# A minibinder on a DUF4259 domain-containing protein

The target was a DUF4259 domain-containing protein from the Terrabacteria group, and the binder was a helical miniprotein of 66 residues.

Target sequence: MAYEDRTYHGIQGAGDDEEEWQPARLLVEKPEPGPTERRNATVLRELRAKDEDELGGYGWGYNGGGTSRAAAAILADALDLGTPEKAGLSISEWPQDDTLVALREDFCVDFLGQFASEWRLGRAAVLRWARGWYLQRGIAELPEALRELPPLVDLD

Starting binder: RSNKFSDEQIKKLIRRFLEIFALEFGNDDIDSIFNDAYTEFKNDHSDDVDVDDIVDFVAEFLKEYR

Predicted starting complex, target first:
């Protein structure tokens, strides 16, 4: 199942108010079944590992610039908008289309703004959320990755 | 080391996934099933849960509920 081929793993350092800021990491991992420990999951790639992000970086648990940057990276990878060489898209590379910008920002509100410091989220869940987002708004023209996703009601 | 999700965070995520996934089942009355879903989630899961656990639970809950 190609839509189940990735798990996103967010790792944000300790959040103590007096600790020096640490860059968060976004890993793309090979999926592991069930609630088993995933510390040794195979890392397929790191989103924007080679970008100079020490001035901006990623963040979650709040809504702001760091969450928008994380959303762009995750959604671009999940929707196959980036390439393996780029490991997602930076927010400056994110499409300027109003629909895609709204999708990205609502991903922050719905997910990243609610997340704990460390979390895992499967690509299938990202894609199903995104398709539901389009359906709620009556937008019939779906990105290709969302058209290939089987309806949840048809899965056994 | 990851922090645990709070009960408030879990409730918000359950509601969000119910709202999105229920559209595929033609259900738009999430308020009627939210308390049942949250109660069952809490009965079935320990305090150490992740987003994937919530997603998997909501998907299965809706399949069985219909």
């Amino acid at each position: 199942m190609a839509y189940e081929d990735r798990t996103y793993h967010g790792i944000q350092g300790a959040g103590d108010d007096e600790e020096e800021w640490q860059p968060a990491r976004l890993l793309v991992e090979k999926p592991e079944p069930g609630p088993t420990e995933r510390r040794n999951a195979t890392v397929l790639r790191e989103l924007r590992a080679k970008d100079e992000d020490e001035l901006g970086g990623y963040g979650w648990g709040y809504n702001g610039g760091g969450t928008s940057r994380a959303a762009a990276a995750i959604l671009a990878d999940a929707l196959d908008l980036g390439t393996p060489e780029k490991a997602g898209l930076s927010i400056s590379e994110w499409p300027q289309d109003d629909t895609l910008v709204a999708l990205r920002e609502d991903f922050c509100v719905d997910f990243l703004g609610q997340f704990a410091s460390e979390w895992r989220l499967g690509r299938a869940a990202v894609l199903r959320w995104a398709r539901g987002w389009y359906l709620q708004r009556g937008i019939a023209e779906l990105p290709e990755a969302l058209r290939e996703l089987p309806p949840l009601v048809d899965l056994d | 080391r990851s922090n645990k999700f709070s009960d408030e965070q879990i409730k918000k995520l359950i509601r969000r996934f119910l709202e999105i996934f229920a559209l595929e089942f033609g259900n738009d009355d999430i308020d009627s099933i939210f308390n049942d879903a949250y109660t069952e989630f809490k009965n079935d899961h320990s305090d150490d849960v992740d987003v994937d656990d919530i997603v998997d639970f909501v998907a299965e809950f809706l399949k069985e509920y219909r």

All structures and changes in binding described here were computed, and none was measured. Residues numbered above 100 belong to the target; the rest are the binder's unless stated otherwise.

The binder's first helix lay across a helical face of the target. Phe17 rested against Phe111, Ile20 against Trp129 and Gly132, and Phe21 and Phe25 against Leu152. Arg16 formed a salt bridge with Asp110, and Glu24 paired with Arg128 and Arg131. From the third helix, Val51 met Phe115 and Leu121, while Asp52 hydrogen-bonded to the strand carrying Arg120 and Gly122. Near the N-terminus, Asn3 and Phe5 reached the target loop from Phe115 to Ser117. This design was the first running best.

## 1. Positions 12, 50 and 66

Swapping Lys12 to Gln, Asp50 to Tyr and Arg66 to Met was expected to hurt, and the starting design stayed. In the loop before the third helix, Asp50 had touched Trp119 and hydrogen-bonded to the Arg120 backbone; tyrosine merely leaned on Arg120. Met66 lost the terminal arginine's bond to the Val153 backbone, and Gln12 gave up a faint contact with Gln114. The lost hydrogen bonds may have contributed.

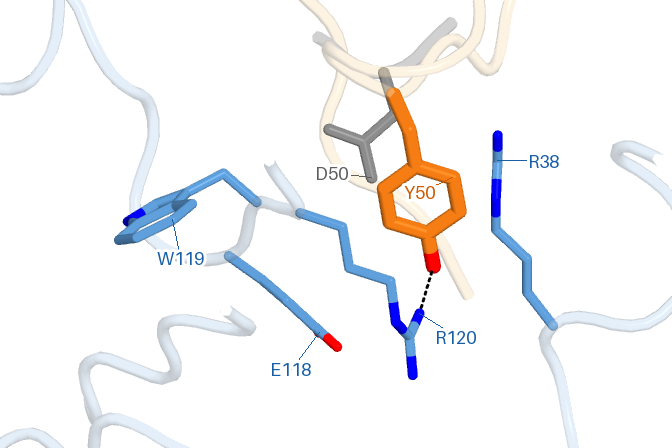
Asp50 to Tyr near target Trp119 and Arg120, with the old side chain gray, the new one orange and target residues blue. Dashes in these pictures mark polar contacts in a single prediction; a bond that most other predictions lack is treated as absent in the text.

## 2. Positions 1, 16 and 51

With Arg1 to Glu, Arg16 to Gln and Val51 to Thr, the design scored far below the running best. It could not be placed reliably on the target, so its contacts were unknown. Arg1 had only grazed Ser117. Glutamine, however, lacks the charge that paired Arg16 with Asp110, and threonine puts a hydroxyl where valine had met nonpolar Phe115 and Leu121.

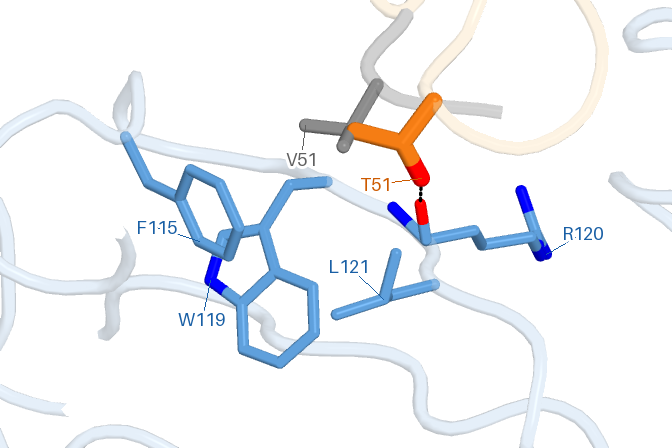
Val51 to Thr among target Phe115, Trp119, Arg120 and Leu121.

## 3. Positions 20 and 52

Ile20 to Ser and Asp52 to Ile left predicted binding about level and were not adopted. The binder settled differently: Ser20 made backbone hydrogen bonds with Arg128 and Arg131, replacing isoleucine's contacts with Trp129 and Gly132. Ile52 still touched Leu121 but lost the bonds to the strand. A new salt bridge from Lys12 to Asp110 may have helped offset the losses.

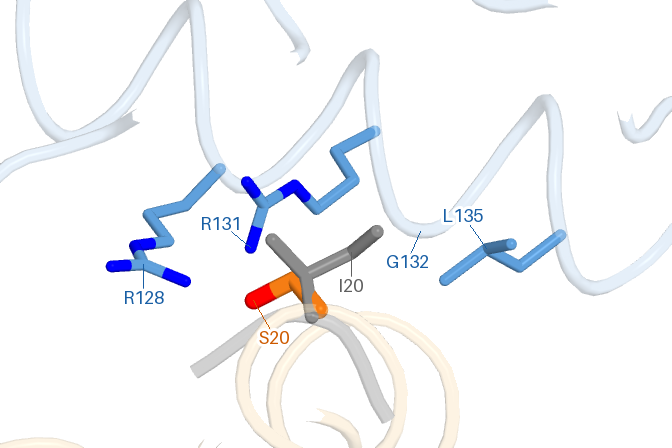
Ile20 to Ser near target Arg128, Arg131 and Gly132, with the old binder laid onto the new pose.

## 4. Positions 2, 23 and 51

The variant with Ser2 to Glu, Leu23 to Phe and Val51 to Glu underperformed badly in silico, yielding no dependable complex. Ser2 had brushed Ser117, and Leu23 had lain against Gln136. Glu51 was a likely culprit, since pressing a carboxylate against Phe115 and Leu121 would strip it of water with little in return.

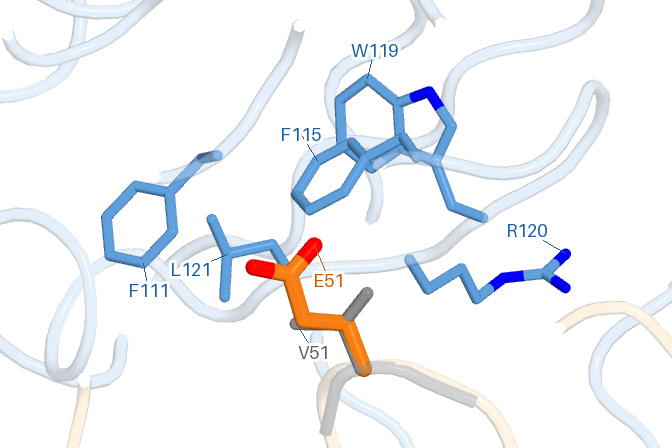
Val51 to Glu near target Phe111, Phe115 and Leu121, with the variant laid onto the earlier design's pose.

## 5. Positions 9, 13 and 50

After Gln9 to Glu, Leu13 to Phe and Asp50 to Asn, the modelled interface improved, and all three swaps entered the running best. Leu13 had only skimmed Asp110, Phe111, Gln114 and Phe115; the larger ring sat firmly against Gln114. Asn3 also gained contact with Trp119. Meanwhile Glu9 lost glutamine's bond to the Gln114 backbone, and Asn50 let go of the target. Better filling of the space at position 13 was a plausible explanation, though the swap was not tested alone.

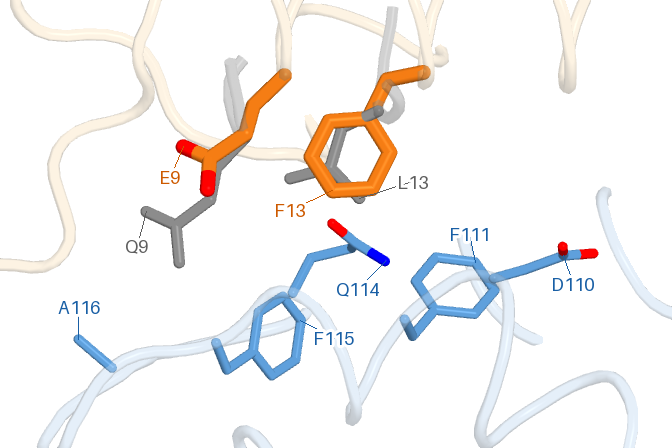
Leu13 to Phe and Gln9 to Glu beside target Phe111, Gln114 and Phe115.

## 6. Positions 13 and 52

Phe13 to Leu, together with Asp52 to Asn, was expected to hurt considerably and was dropped. Leucine again reached Asp110 and Gln114 only lightly. Asn52 rested on Leu121 without aspartate's hydrogen bond to the Gly122 backbone, where a carboxylate can be a strong acceptor. The N-terminal loop loosened too, as Asn3 left Trp119 and Phe5 left Phe115.

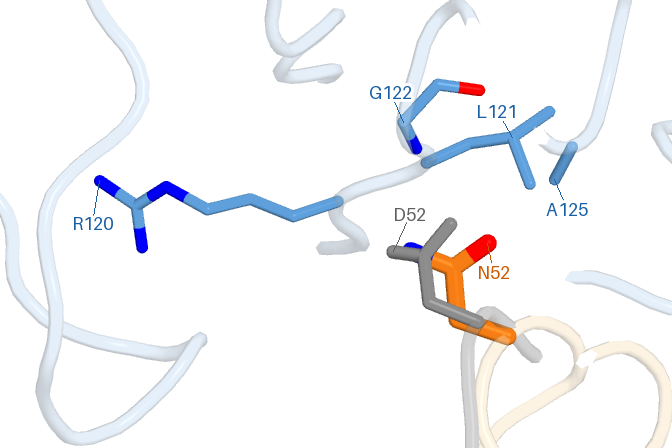
Asp52 to Asn beside target Arg120, Leu121 and Gly122.

## 7. Positions 1, 23 and 52

Combining Arg1 to Glu, Leu23 to Phe and Asp52 to Thr made the modelled interface deteriorate sharply. Position 1 remained peripheral, and Phe23 added Leu135 to its contact with Gln136. Thr52 touched Leu121 and bonded to the backbone of Arg120 instead of Gly122. Elsewhere, Phe5 came away from Phe115, Ile20 from Trp133 and Glu19 from Gln136, losses that apparently outweighed the gains.

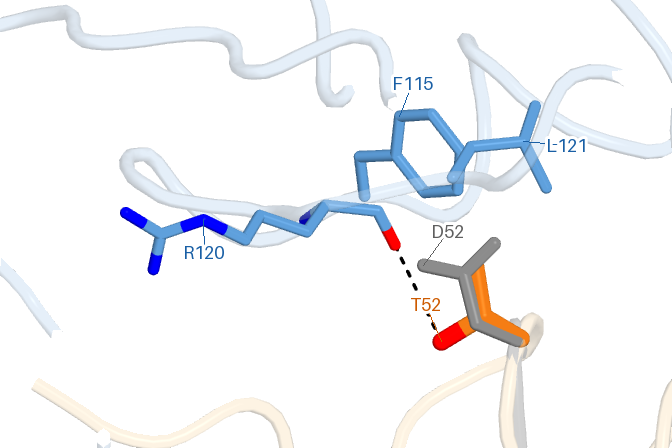
Asp52 to Thr near target Phe115, Arg120 and Leu121, with the old binder laid onto the new pose.

## 8. Positions 16 and 63

Arg16 to Ala and Lys63 to Leu scored far below the running best, with no trustworthy binding geometry. Arginine had offered Asp110 both a charge and a long side chain, although it lay near the like-charged Arg137; alanine could supply neither. Leucine's side chain could not reproduce the hydrogen bond from Lys63 to the Leu155 backbone. Either loss might have mattered.

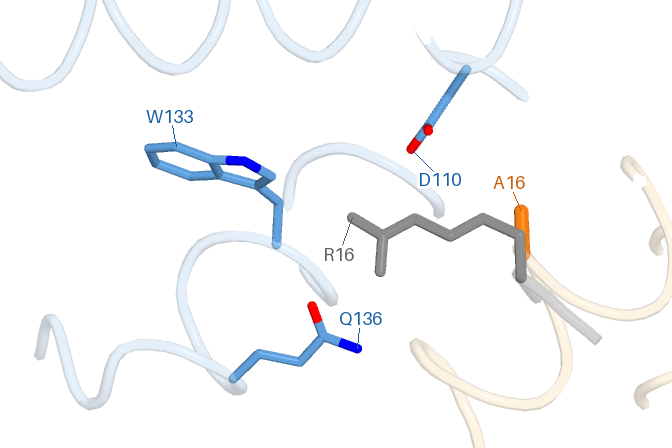
Arg16 to Ala near target Asp110, Trp133 and Gln136.

## 9. Positions 13, 21 and 59

A design carrying Phe13 to Leu, Phe21 to Met and Ala59 to Asp underperformed heavily in silico. The binder moved, and Leu13 scarcely reached Gln114. Met21 touched Ala125, Arg128 and Trp129 but not Leu152, phenylalanine's former partner. Asp59 likewise left Leu152, lying by Ala124 and Ala125 and forming a salt bridge with Arg128. That ion pair seemingly could not repay the lost nonpolar contacts.

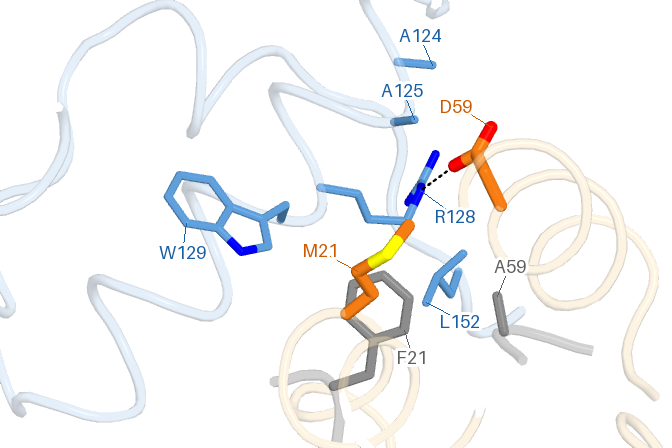
Phe21 to Met and Ala59 to Asp near target Ala125, Arg128, Trp129 and Leu152.

## 10. Positions 12, 16 and 19

Lys12 to Leu, Arg16 to Leu and Glu19 to His were expected to hurt severely, and the complex could not be modelled with confidence. In the running best, these first-helix residues had engaged Gln114, Asp110 and Gln136 respectively, the last through a backbone hydrogen bond. A row of charged side chains had been replaced at once, so no single swap could be blamed.

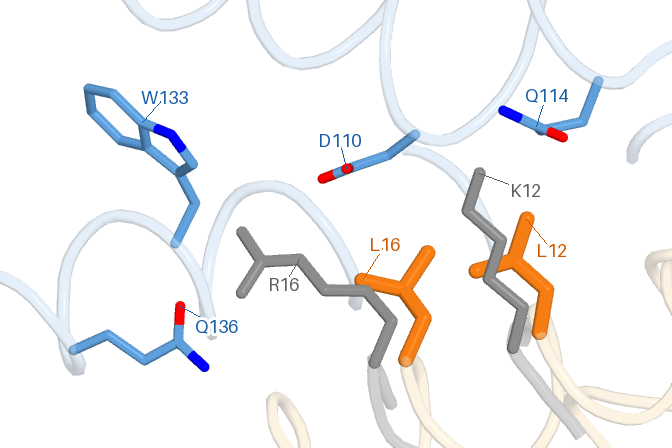
Arg16 to Leu and Lys12 to Leu near target Asp110, Gln114 and Trp133.

## 11. Positions 13, 17 and 23

The modelled interface deteriorated with Phe13 to Met, Phe17 to Leu and Leu23 to Glu. Met13 kept the contact with Gln114, and Glu23 reached Leu135 as well as Gln136. Leu17, however, only grazed Phe111 and Trp129, which the phenyl ring had met closely, and Asn3 lost Trp119. This aromatic patch appeared to suit a large, flat partner.

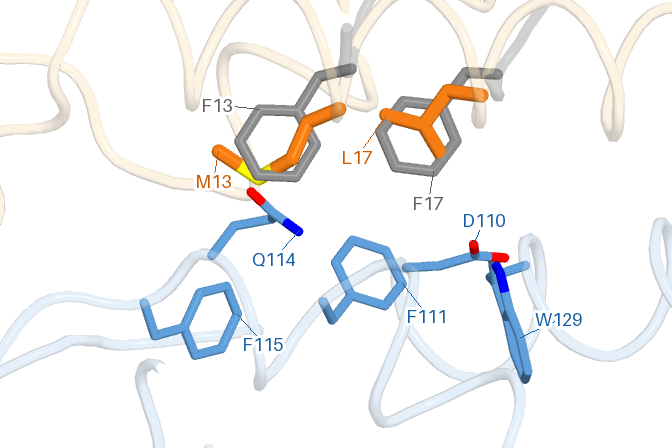
Phe13 to Met and Phe17 to Leu beside target Phe111, Gln114 and Trp129.

## 12. Positions 9, 12 and 19

Changing Glu9 to Asp, Lys12 to Asp and Glu19 to Arg gave a design that scored far below the running best and had no credible placement. The old residues had lain near Gln114 (Glu9 and Lys12) and Gln136 (Glu19). Aspartate is short and a poor helix former, and the charge reversals may have put an acid near Asp110 and a base near Arg137. Without a reliable structure, these remained conjectures.

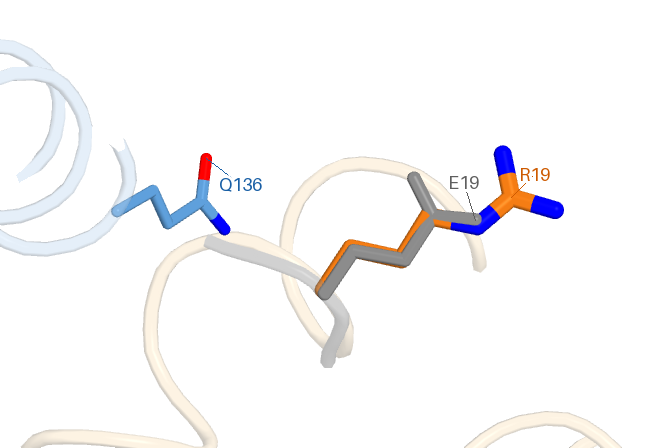
Glu19 to Arg beside target Gln136.

## 13. Positions 21, 23 and 25

Phe21 to Glu, Leu23 to Ser and Phe25 to Val underperformed the running best in silico. Glu21 stayed against Arg128 but lost Leu152, as did the unchanged Ala59. Ser23 made only glancing contacts around Gln136, while Val25 still met Leu152 and Val153. As in step 9, poorer cover of Leu152 accompanied weaker predicted binding.

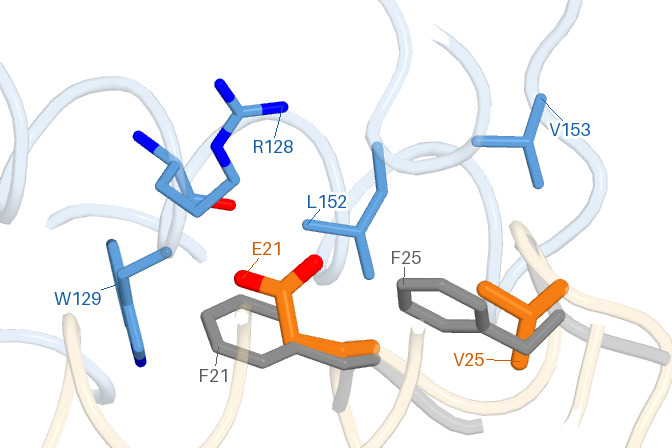
Phe21 to Glu and Phe25 to Val near target Arg128, Leu152 and Val153.

## 14. Positions 3 and 16

With Asn3 to Leu and Arg16 to His, the modelled interface deteriorated greatly. Leu3 still touched Trp119 but lacked the amide for a hydrogen bond to the Ala116 backbone. His16, shorter and mostly uncharged, reached Asp110 without a salt bridge. The bonds from Glu19 to Gln136 and from Lys63 to Leu155 vanished too, suggesting a broad loss of polar anchoring.

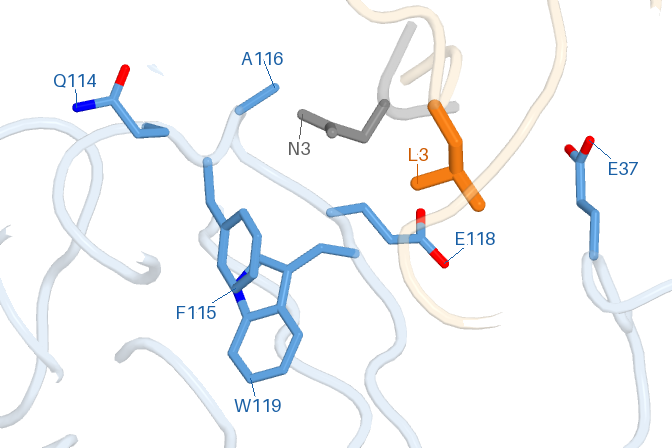
Asn3 to Leu near target Ala116, Glu118 and Trp119.

## 15. Positions 13 and 24

Phe13 to Gln and Glu24 to Val scored far below the running best, leaving the binder's position uncertain. The first swap removed the ring lying against Gln114. The second removed a side chain that had stretched along Leu135, Pro151 and Leu152 and hydrogen-bonded to the Leu152 backbone. Valine, short and nonpolar, was unlikely to do the same.

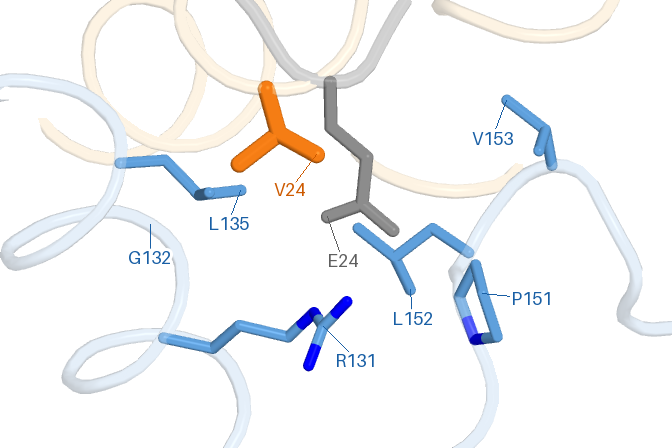
Glu24 to Val near target Leu135, Pro151 and Leu152, with the variant laid onto the earlier design's pose.

## 16. Positions 1, 16 and 23

Arg1 to Tyr, Arg16 to Leu and Leu23 to Phe scored about even with the running best, which was retained. Tyr1 lay against Arg120, where arginine had only brushed Ser117 and Glu118. Leu16 lost the salt bridge but touched Asp110 and Trp129, and removed a positive charge near Arg137. Phe23 traded Gln136 for Leu135, and Phe13 gained Phe111. Thus the salt bridge was dispensable in this setting, and Leu16 alone probably did not explain step 10.

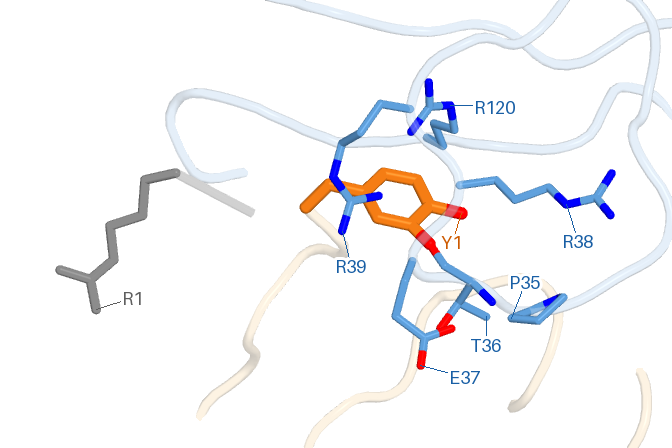
Arg1 to Tyr near target Glu37, Arg38 and Arg120, with the old binder laid onto the new pose.

## 17. Positions 3, 5 and 49

The swaps Asn3 to Asp, Phe5 to Leu and Val49 to Pro were expected to hurt. Asp3 lost both Trp119 and the bond to the Ala116 backbone, perhaps because a carboxylate cannot donate a hydrogen bond and acidic Glu118 was close. Leu5 no longer held Phe115, and Val51 lost that ring too. Neither residue at position 49 made lasting contact with the target.

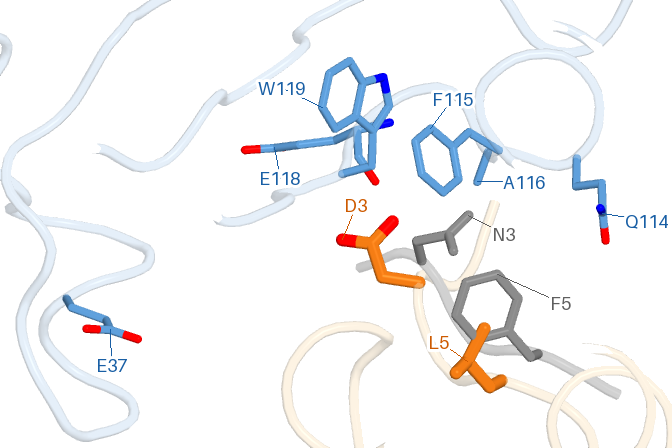
Asn3 to Asp and Phe5 to Leu near target Phe115, Ala116, Glu118 and Trp119.

## 18. Positions 19 and 59

Pairing Glu19 to Arg with Ala59 to Asp produced a design that underperformed drastically in silico and found no convincing fit. Aspartate put a charge where a methyl group had met Leu152, an unfavorable exchange on general grounds. Glu19 had bonded to Gln136 through the backbone, so that contact offered no clear explanation. Each swap had also appeared in an earlier poor variant.

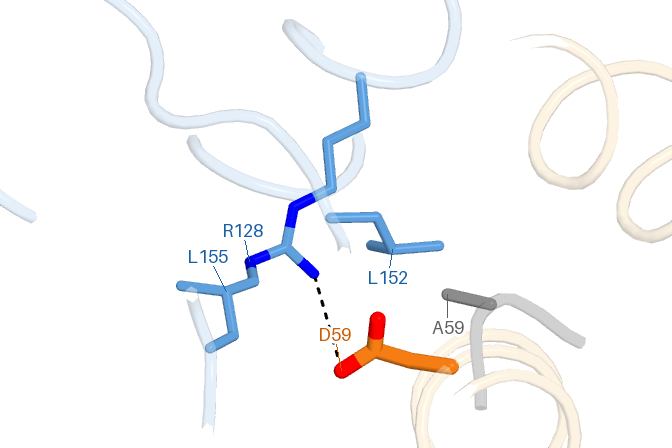
Ala59 to Asp near target Arg128, Leu152 and Leu155.

## 19. Positions 2 and 9

With Ser2 to Tyr and Glu9 to Lys, the design outperformed the running best in silico and replaced it. Tyr2 gave up serine's hydrogen bond to target Glu37 and laid its ring against Glu118 and Trp119. Lys9 bonded to the Gln114 backbone, as the original glutamine had; both can donate a hydrogen bond, which glutamate cannot. Either swap, or both, could have accounted for the gain.

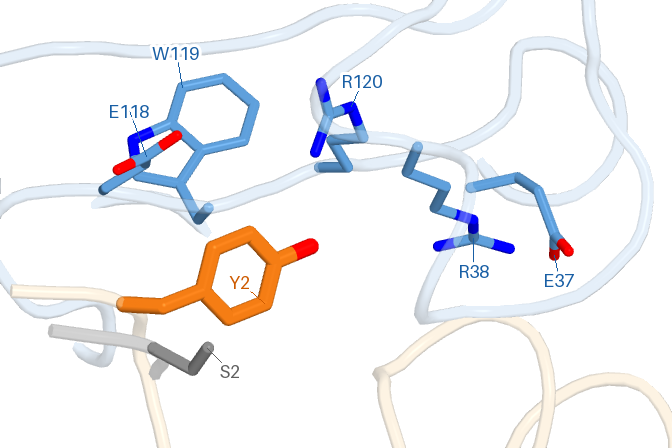
Ser2 to Tyr near target Glu37, Glu118 and Trp119.

## What the target wanted from a binder

The design from step 19 was the best overall. It carried Ser2 to Tyr, Gln9 to Lys, Leu13 to Phe and Asp50 to Asn, and scored far above the start, with a confidently predicted interface.

Final binder: RYNKFSDEKIKKFIRRFLEIFALEFGNDDIDSIFNDAYTEFKNDHSDDVNVDDIVDFVAEFLKEYR

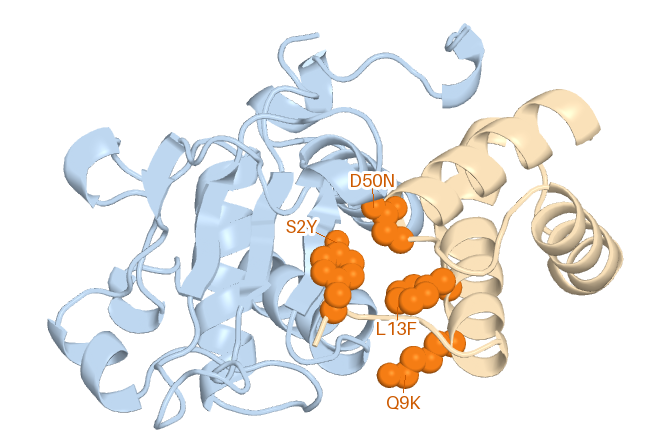
The final complex, with the target pale blue, the binder pale orange and the side chains that differ from the start as orange spheres.

Because swaps always came in groups, preferences at single positions were inferences. The predictions favored aromatic rings at binder positions 5, 13 and 17, against Phe115, Gln114 and Phe111, and at position 2, against Trp119. They also favored keeping Val51 on Phe115 and Leu121, and covering Leu152 with Phe21, Phe25 and the small Ala59.

The favored polar residues mostly bonded to the target's backbone: Asn3 to Ala116, Lys9 to Gln114, Glu24 to Leu152, Asp52 to Gly122 and Lys63 to Leu155. Arg16 remained the preferred partner for Asp110, although leucine there was tolerated in one combination, as were Ser20 and Ile52 when the binder repositioned.

The predictions argued against polar or charged side chains at positions 51 and 59, arginine at 19, smaller replacements for the interface phenylalanines, and accepting a new salt bridge at the cost of nonpolar contact with Leu152.